Side-chain replacements in a nanobody designed against a secondary thiamine-phosphate synthase

The target was a secondary thiamine-phosphate synthase enzyme from Archaeoglobales, possibly a single domain of it.

Target sequence: MIKVVEVELDTNEMADITDEVRRFVKESGKDEGAVLVFSKGSTGAVTTIEYEPGLKKDFPRVMERIAPYDDYYEHHKTWGDDNGSSHVKSAIVGTSLVVPFKNGELLLGTWQQIVVINFDTRRRRREVILQLLQAL

Starting nanobody, numbered sequentially along the chain: QVQLQESGGGLVQAGGSLRLSCAASGSISSMDNIGWYRQAPGKEREQVAGIVSKRIRVYADSVKGRFTISRDNDTVYLQMNSLKPEDTAVYYCAATPKDPSDPNKEKDYWGQGTQVTVSS

Predicted structure:
């Protein structure tokens, strides 16, 4: 069972998709298993964070210190674009996670939301793939 | 209560296109997860596409890249391109109330359906 979530995001913007993952589990009719959450592309990412105003500001600020936009990247020489920092940020955060569920409920912590992030230098329509993983 | 009315179904050859419309009798802005389901004879109903919020859309894997859901005011559209015989089904518009305090918040509203037939 596979579903695609499309999310429109500005540069460094994140969206909470936890409810979409919960709905996906509910629609599966399964009591237990895991969900693969995969951010398609090399300039997007998926992770968990507490989705609150402070961290939504802190996260992109810290990522900018790690991989500044205004830095030298060999990537720009190969492709003639300016998004070397975007690729590096995506690779650091990661593009997939697996969330277990039991009794039809995601096994998330109270302050833990599933977010998709756009690191590209422009607004993107990001694709997140939800795939049901079941034990046989 | 909101009433949903589908239109735009019909017969089309494989590889062709159709555009379905779903008009709401009330304000569609009061609804969440507005979208399209389909049911072929002898099959279970499946979600095809949905608008979850201004920024978030969902698609079944089988239609991703071929179908596009969009919204203009109180009308939701499903643009269906590169149609296949497997897309033959009755297509239903459905929505869920947005207000969490609404006593009907967990009830879906359904249209009556529109037939789509894709011939080979």
């Amino acid at each position: 069972m596979i579903k695609v979530v499309e999310v429109e995001l500005d540069t460094n913007e994140m969206a909470d998709i936890t409810d979409e993952v919960r709905r996906f589990v509910k629609e599966s009719g399964k009591d237990e298993g895991a969900v693969l959450v995969f951010s398609k592309g090399s300039t997007g990412a998926v992770t968990t964070i507490e989705y609150e105003p402070g961290l939504k500001k802190d996260f992109p600020r810290v990522m900018e210190r790690i991989a500044p936009y205004d830095d030298y990247y060999e990537h720009h020489k190969t492709w003639g674009d300016d998004n070397g920092s975007s690729h590096v940020k995506s690779a650091i955060v990661g593009t997939s996670l697996v969330v277990p569920f039991k009794n039809g409920e995601l096994l998330l912590g109270t302050w833990q939301q599933i977010v998709v992030i756009n690191f590209d230098t422009r607004r993107r329509r990001r694709e997140v793939i939800l795939q049901l993983l079941q034990a046989l | 209560q909101v009433q949903l009315q589908e239109s735009g179904g019909g017969l089309v050859q494989a590889g062709g296109s159709l555009r379905l419309s779903c008009a709401a009798s009330g304000s569609i802005s009061s609804m969440d997860n507005i979208g399209w389901y389909r049911q072929a004879p002898g099959k279970e109903r499946e979600q095809v596409a949905g608008i979850v919020s201004k920024r978030i859309r969902v698609y079944a894997d089988s239609v991703k890249g071929r179908f596009t859901i969009s919204r203009d005011n109180d009308t939701v559209y499903l643009q269906m391109n590169s149609l296949k015989p497997e897309d033959t089904a009755v297509y239903y518009c459905a929505a869920t109330p947005k207000d969490p305090s609404d006593p009907n918040k967990e009830k879906d509203y359904w249209g009556q359906g529109t037939q789509v037939t894709v011939s080979s």

All structures and binding outcomes described here were computed rather than measured.

The first variant combined R55W/I56Y/R57Y in the nanobody's CDR2, and its predicted effect was strongly negative. In the starting design, which served as the baseline, R55 formed a salt bridge with target E13, lay against A15 and shared a backbone hydrogen bond with E8. Binder I56 rested on target V7 and E20, while R57 paired its backbone with that of E6. With aromatic rings at all three positions, no reliable binding arrangement emerged. Crowding was a plausible cause, but no single replacement could be blamed.

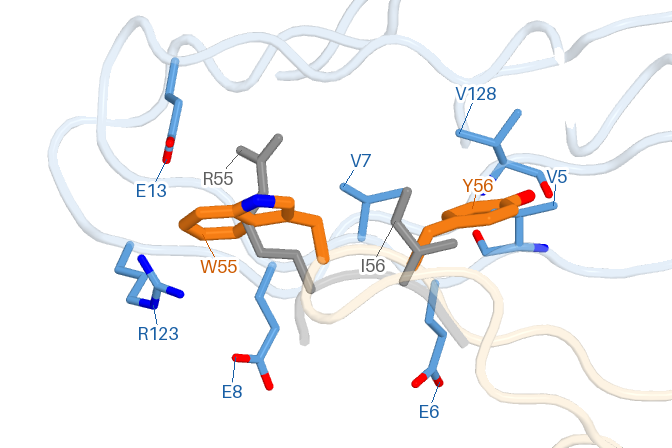
R55W and I56Y laid onto the baseline pose near target V7, E8 and E13, with old side chains in gray, new ones in orange and target residues in blue. In every panel, a dashed line is a polar contact in that particular model; a bond that most other predictions lack is treated as absent in the text.

V52T/I56Y/R57Q/T96V was also predicted to be very harmful. Binder V52, in CDR2, had leaned on E20 in a target helix, and T96, in CDR3, had only grazed R23. Glutamine at 57 removed a positive charge that had sat near target R125, which might have eased repulsion. Any such benefit was hidden, because the complex could not be modelled with confidence.

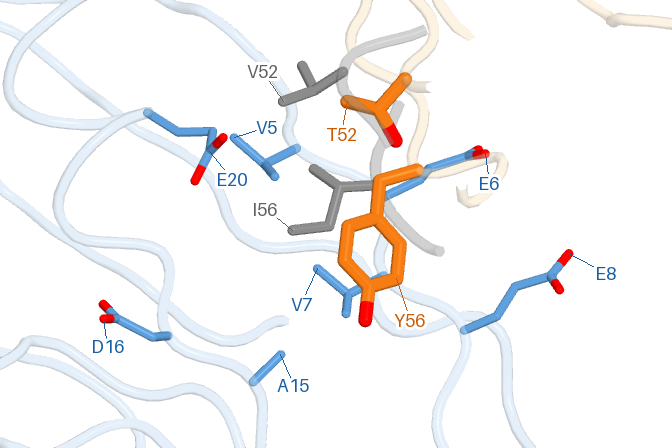
I56Y and V52T laid onto the baseline pose near target V5, V7 and E20.

The next variant, V52I/I56L/R57H/Y59V, had a large negative predicted effect. Binder Y59 had formed a backbone hydrogen bond with target V4 and laid its side chain against E6. The replacements at 52 and 56 preserved hydrophobic character but altered size or branching, while valine at 59 removed the ring. The binding position became uncertain, leaving their separate effects unknown.

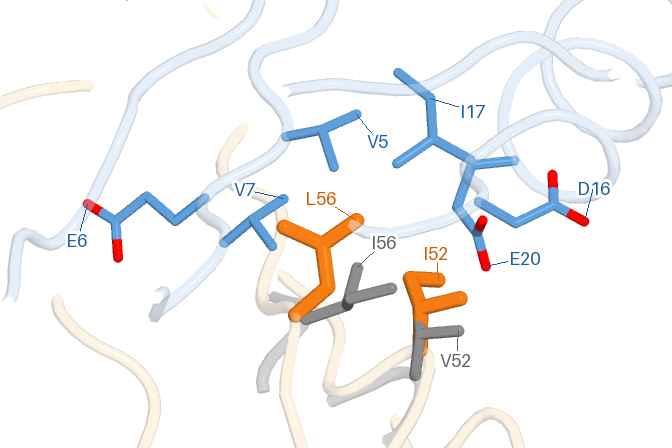
I56L and V52I laid onto the baseline pose near target V7, I17 and E20.

R55K/I56R/V58I was predicted to do considerable harm. Lysine retained the charge at 55, and isoleucine added just one carbon to V58, the CDR2 residue that contacted target V5. Arginine at 56 offered a potential partner for target E20, but it also brought a charge next to the nonpolar V7. That mismatch may have contributed, although there was no dependable pose in which to check it.

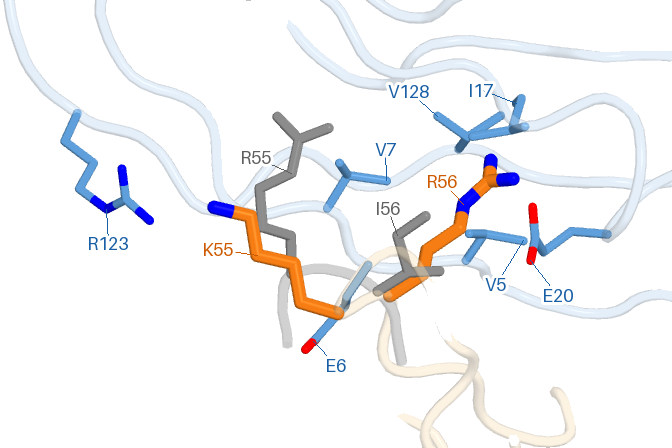
I56R and R55K laid onto the baseline pose near target V7, I17 and E20.

I56Y was then tested alone, and the predicted effect was severely negative. Exchanging the isoleucine beside target V7 and E20 for a larger ring with a polar hydroxyl was enough to leave the nanobody without a well-defined position. The site appeared to favor a compact hydrocarbon side chain. This replacement could also have accounted for the results of the two earlier variants that contained it.

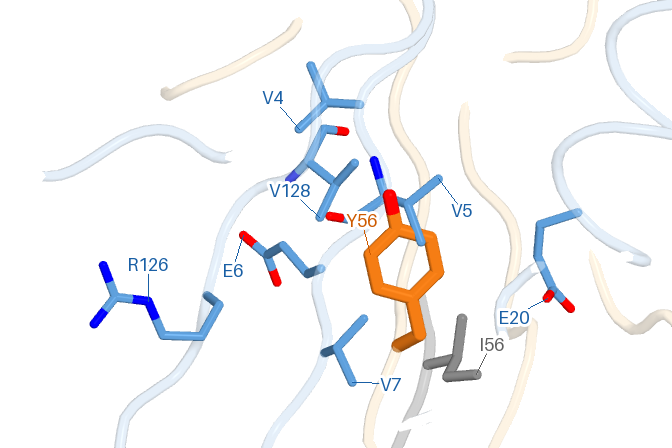
I56Y laid onto the baseline pose near target V5, V7 and E20.

Another single replacement, V58F, was predicted to be highly harmful. Valine had fitted against target V5, between binder residues 57 and 59, whose backbones bonded to the same target strand. Phenylalanine yielded no convincing complex. Such backbone pairing requires a close approach, which a bulky ring could have obstructed.

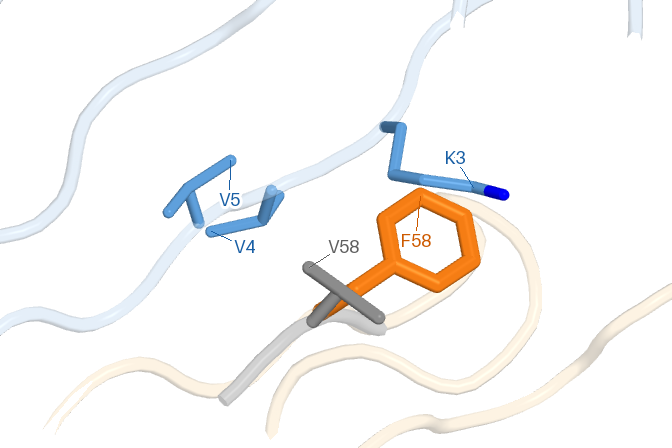
V58F laid onto the baseline pose near target K3, V4 and V5.

For R55Y on its own, the predicted effect was again negative by a wide margin. Tyrosine could not reproduce the arginine's salt bridge with target E13, and it placed a rigid ring where a flexible chain had lain against A15. With no trustworthy pose, the loss of charge could not be separated from the change in shape.

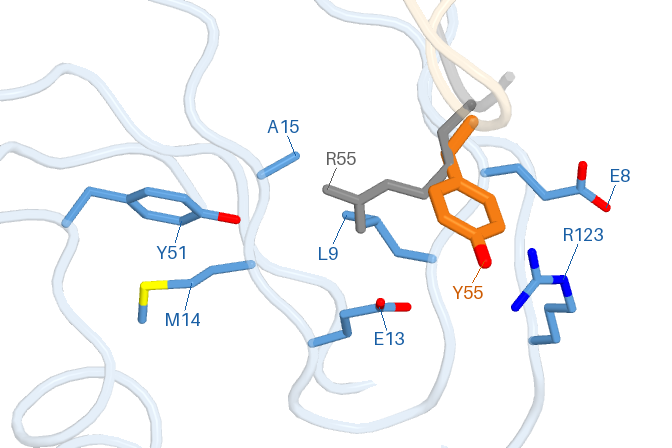
R55Y near target E8, E13 and A15.

V52T/R55F/I56P/R57H was predicted to be very harmful, and its binding arrangement remained unresolved. Besides giving up the charge that had met target E13, it put proline into the CDR2 segment running alongside the target strand. Proline restricts backbone geometry and could have disturbed the neighboring hydrogen bonds to E6 and E8, though the other replacements may have mattered as much.

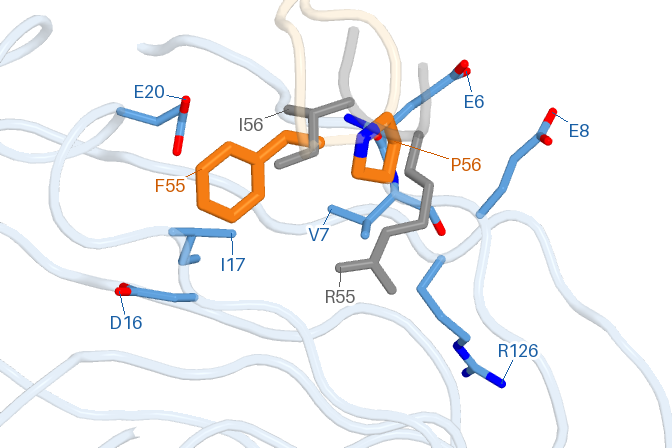
R55F and I56P laid onto the baseline pose near target E6, V7, E8 and E20.

N33A/S53N/R55G/N104T had a negative predicted effect, though a less extreme one. In CDR1, A33 only brushed target R23, against which the asparagine had rested. G55 lost the arginine's contacts with target E8, E13 and A15 and retained only a faint one with E6. Binder positions 53, in CDR2, and 104, in CDR3, had no consistent partner before or after. Framework Y37 gained a hydrogen bond to target E27, which apparently did not offset the losses. The starting design remained the baseline.

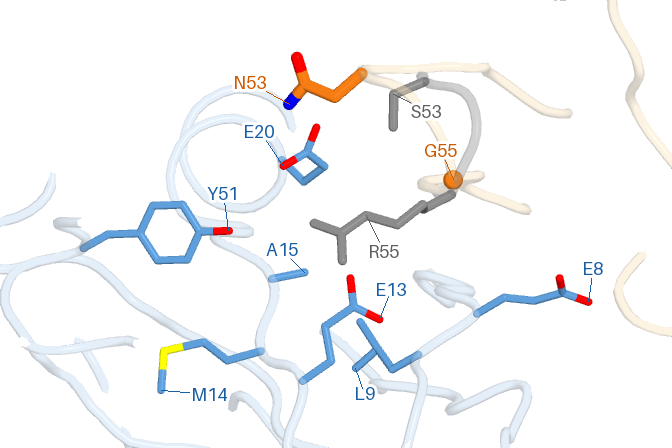
R55G and S53N near target E8, E13, A15 and E20.

V52S was predicted to be helpful. The small, polar serine made little contact with target E20, and binder V58 now settled against that glutamate. Framework Y37 lay against target E27 and hydrogen-bonded to it. Meanwhile, binder R55 lost its bonds to target E8 and E13, and framework K64 lost its side-chain packing against E127. These scattered changes suggested that removing bulk at 52 let the nanobody seat itself a little differently. They also showed that the salt bridge to E13 was dispensable in this arrangement. The variant became the baseline.

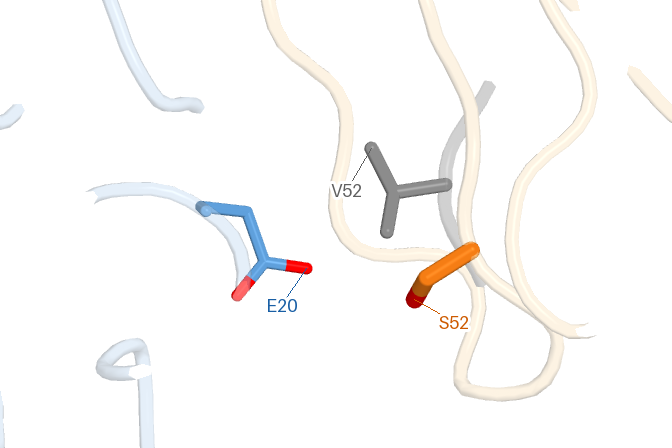
V52S beside target E20.

On this background, the predicted effect of Y59L was negative. Leucine kept both the backbone hydrogen bond to target V4 and the contact with E6. Binder I56 gained contact with target I17, and R57 with E6, but E106 in CDR3 lost a salt bridge to target K26. The local contacts did not explain the result, although the flat tyrosine ring may have held the nanobody in a more favorable orientation.

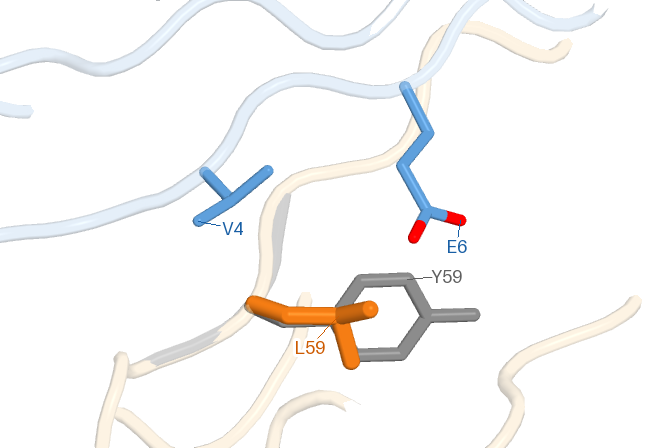
Y59L beside target V4 and E6.

N33A, made alone, was predicted to be harmless, with no clear gain either. Alanine rested against target R23 as asparagine had, and binder K64 regained its packing against E127. The amide at 33 therefore seemed to contribute little. The baseline stayed as it was, with V52S as its only replacement.

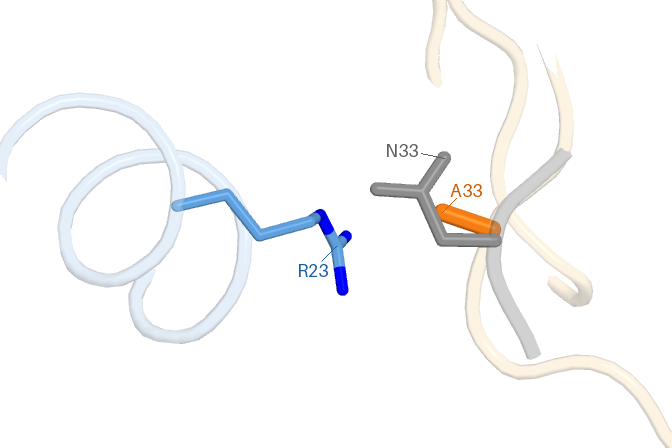
N33A beside target R23.

D32A/V58P/Y59H was predicted to be severely harmful. Binder D32, in CDR1, had been close to the similarly charged target D19, so its removal might have been expected to help. However, V58 had contacted target K3 and E20, and Y59 had paired with V4. A proline between the backbone-bonding residues 57 and 59 could have distorted that segment. No credible pose was obtained, and the three effects could not be disentangled.

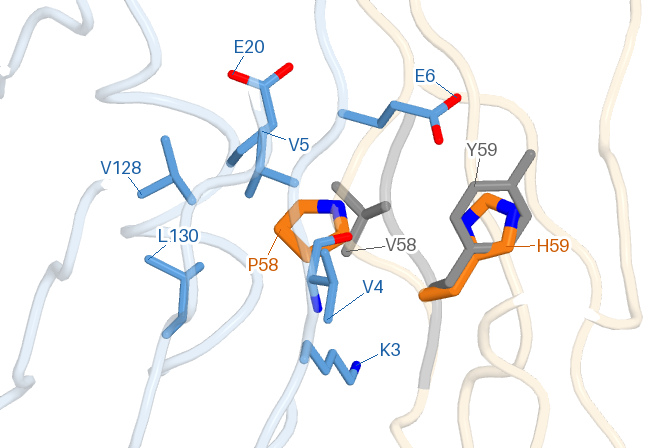
V58P and Y59H laid onto the baseline pose near target K3, V4, E6 and E20.

The predicted effect of I56F was negative. Phenylalanine kept the contacts with target V7 and E20 and extended to A15 and I17. Elsewhere, binder D32 gained a salt bridge with target R23, and K64 came to rest on E6. Yet binder V58 lost contact with target E20, and E106 lost its salt bridge with K26. The ring appeared to win extra local contact at the expense of the wider fit, consistent with the earlier result for tyrosine.

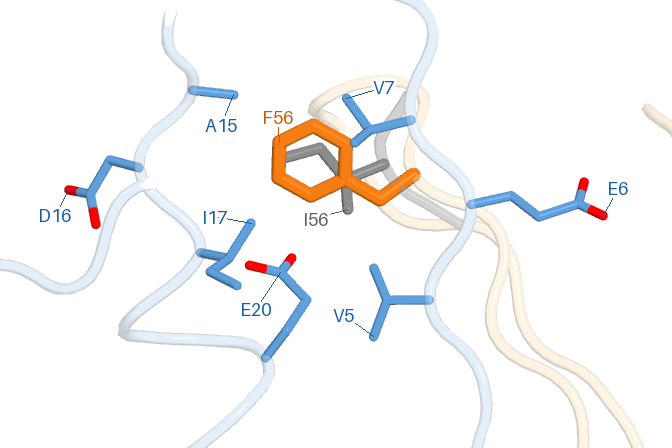
I56F among target V7, A15, I17 and E20.

R55G/P97V/N104R was predicted to be helpful. In this baseline R55 only skimmed target E6, as did the glycine that replaced it. There was thus little to lose, unlike in the earlier variant containing R55G, where the arginine had still been engaged with E13. Neither 97 nor 104 made a lasting target contact before or after replacement, but binder K98 gained a salt bridge with target D19. Removing the adjacent proline may have allowed CDR3 to adjust, although no replacement was isolated. All three were carried into the new baseline.

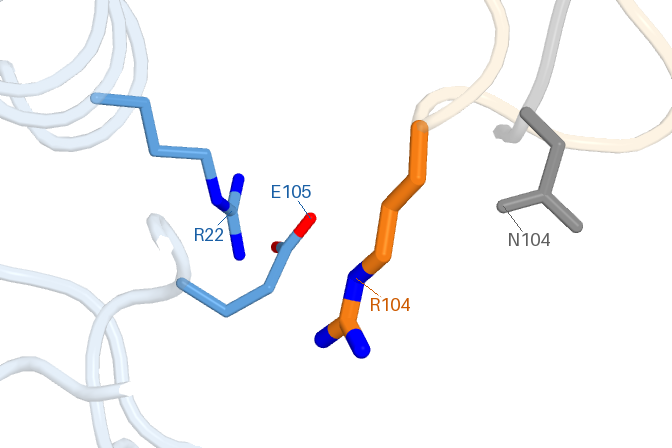
N104R near target R22 and E105, with the previous nanobody laid onto the new pose.

N33A/T96I/E106D/D108I had a positive predicted effect. Binder E106 and D108, both in CDR3, had formed salt bridges with target K26. The shorter D106 instead paired with target R22 and R23 and lay against R23, while I108 had no stable partner. A33 gave up a hydrogen bond that N33 had made to R23 in this baseline, and it touched that residue only lightly, as did position 96 before and after.

The previously introduced R104 now formed a salt bridge with target E105 and a hydrogen bond involving the backbone with R22. Framework Q47 gained a hydrogen bond of the same kind with target E27, while Y37 lost its contacts there. A better charge match between CDR3 and the target helix was a plausible explanation, but the gain belonged to the four replacements together, and all were kept.

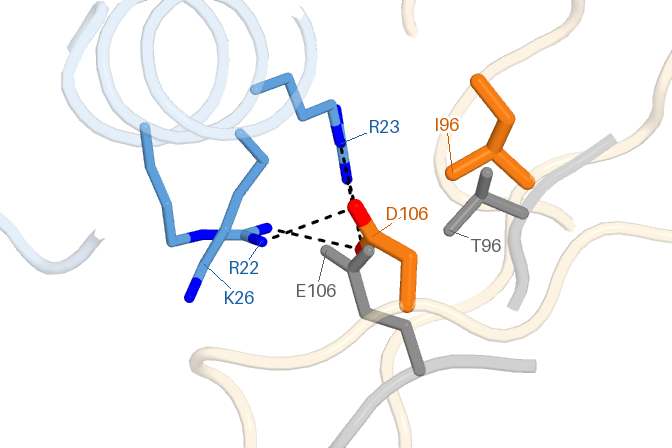
E106D and T96I near target R22, R23 and K26.

This variant, N33A/V52S/R55G/T96I/P97V/N104R/E106D/D108I relative to the start, was the best design overall. Its interface was modelled with confidence, and its predicted binding was far better than that of the starting nanobody.

Final sequence: QVQLQESGGGLVQAGGSLRLSCAASGSISSMDAIGWYRQAPGKEREQVAGISSKGIRVYADSVKGRFTISRDNDTVYLQMNSLKPEDTAVYYCAAIVKDPSDPRKDKIYWGQGTQVTVSS

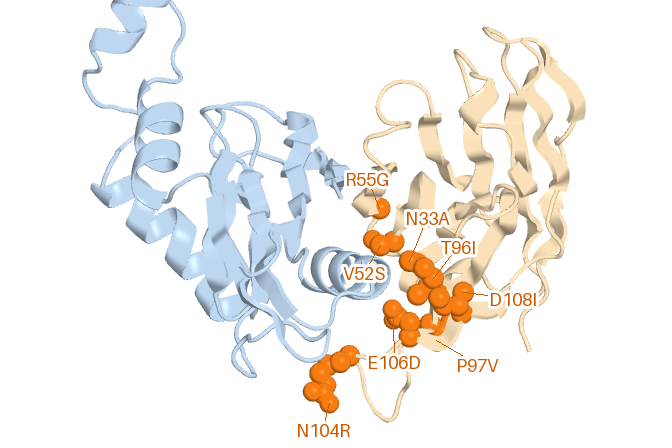
The whole final complex, with the target in pale blue, the nanobody in pale orange and side chains that differ from the start as orange spheres.

The predictions favored a binder that paired with the target's N-terminal strand while matching the charges on its nearby helix. Along the strand, binder R57, Y59 and D61 made backbone hydrogen bonds with target E6, V4 and I2, respectively. Framework Q47 hydrogen-bonded to target K3, and K64 lay against V4 and supplied a positive charge for E6 and E127. The preferred side chains here were compact and hydrophobic at 56 and 58, with isoleucine against target V7 and E20 and valine against K3 and E20. Tyrosine was favored over leucine at 59, and serine over valine at 52.

At the helix, the favored design presented positive K98 to target D19 and negative D106 to R22 and R23, with positive R104 reaching E105 in a target loop. Alanine was tolerated at 33, as was glycine at 55 once the arginine there had lost its partners. The predictions argued against aromatic rings at 56 and 58 and against tyrosine at 55. They also disfavored proline in the strand-pairing segment, although it was tested only in combinations.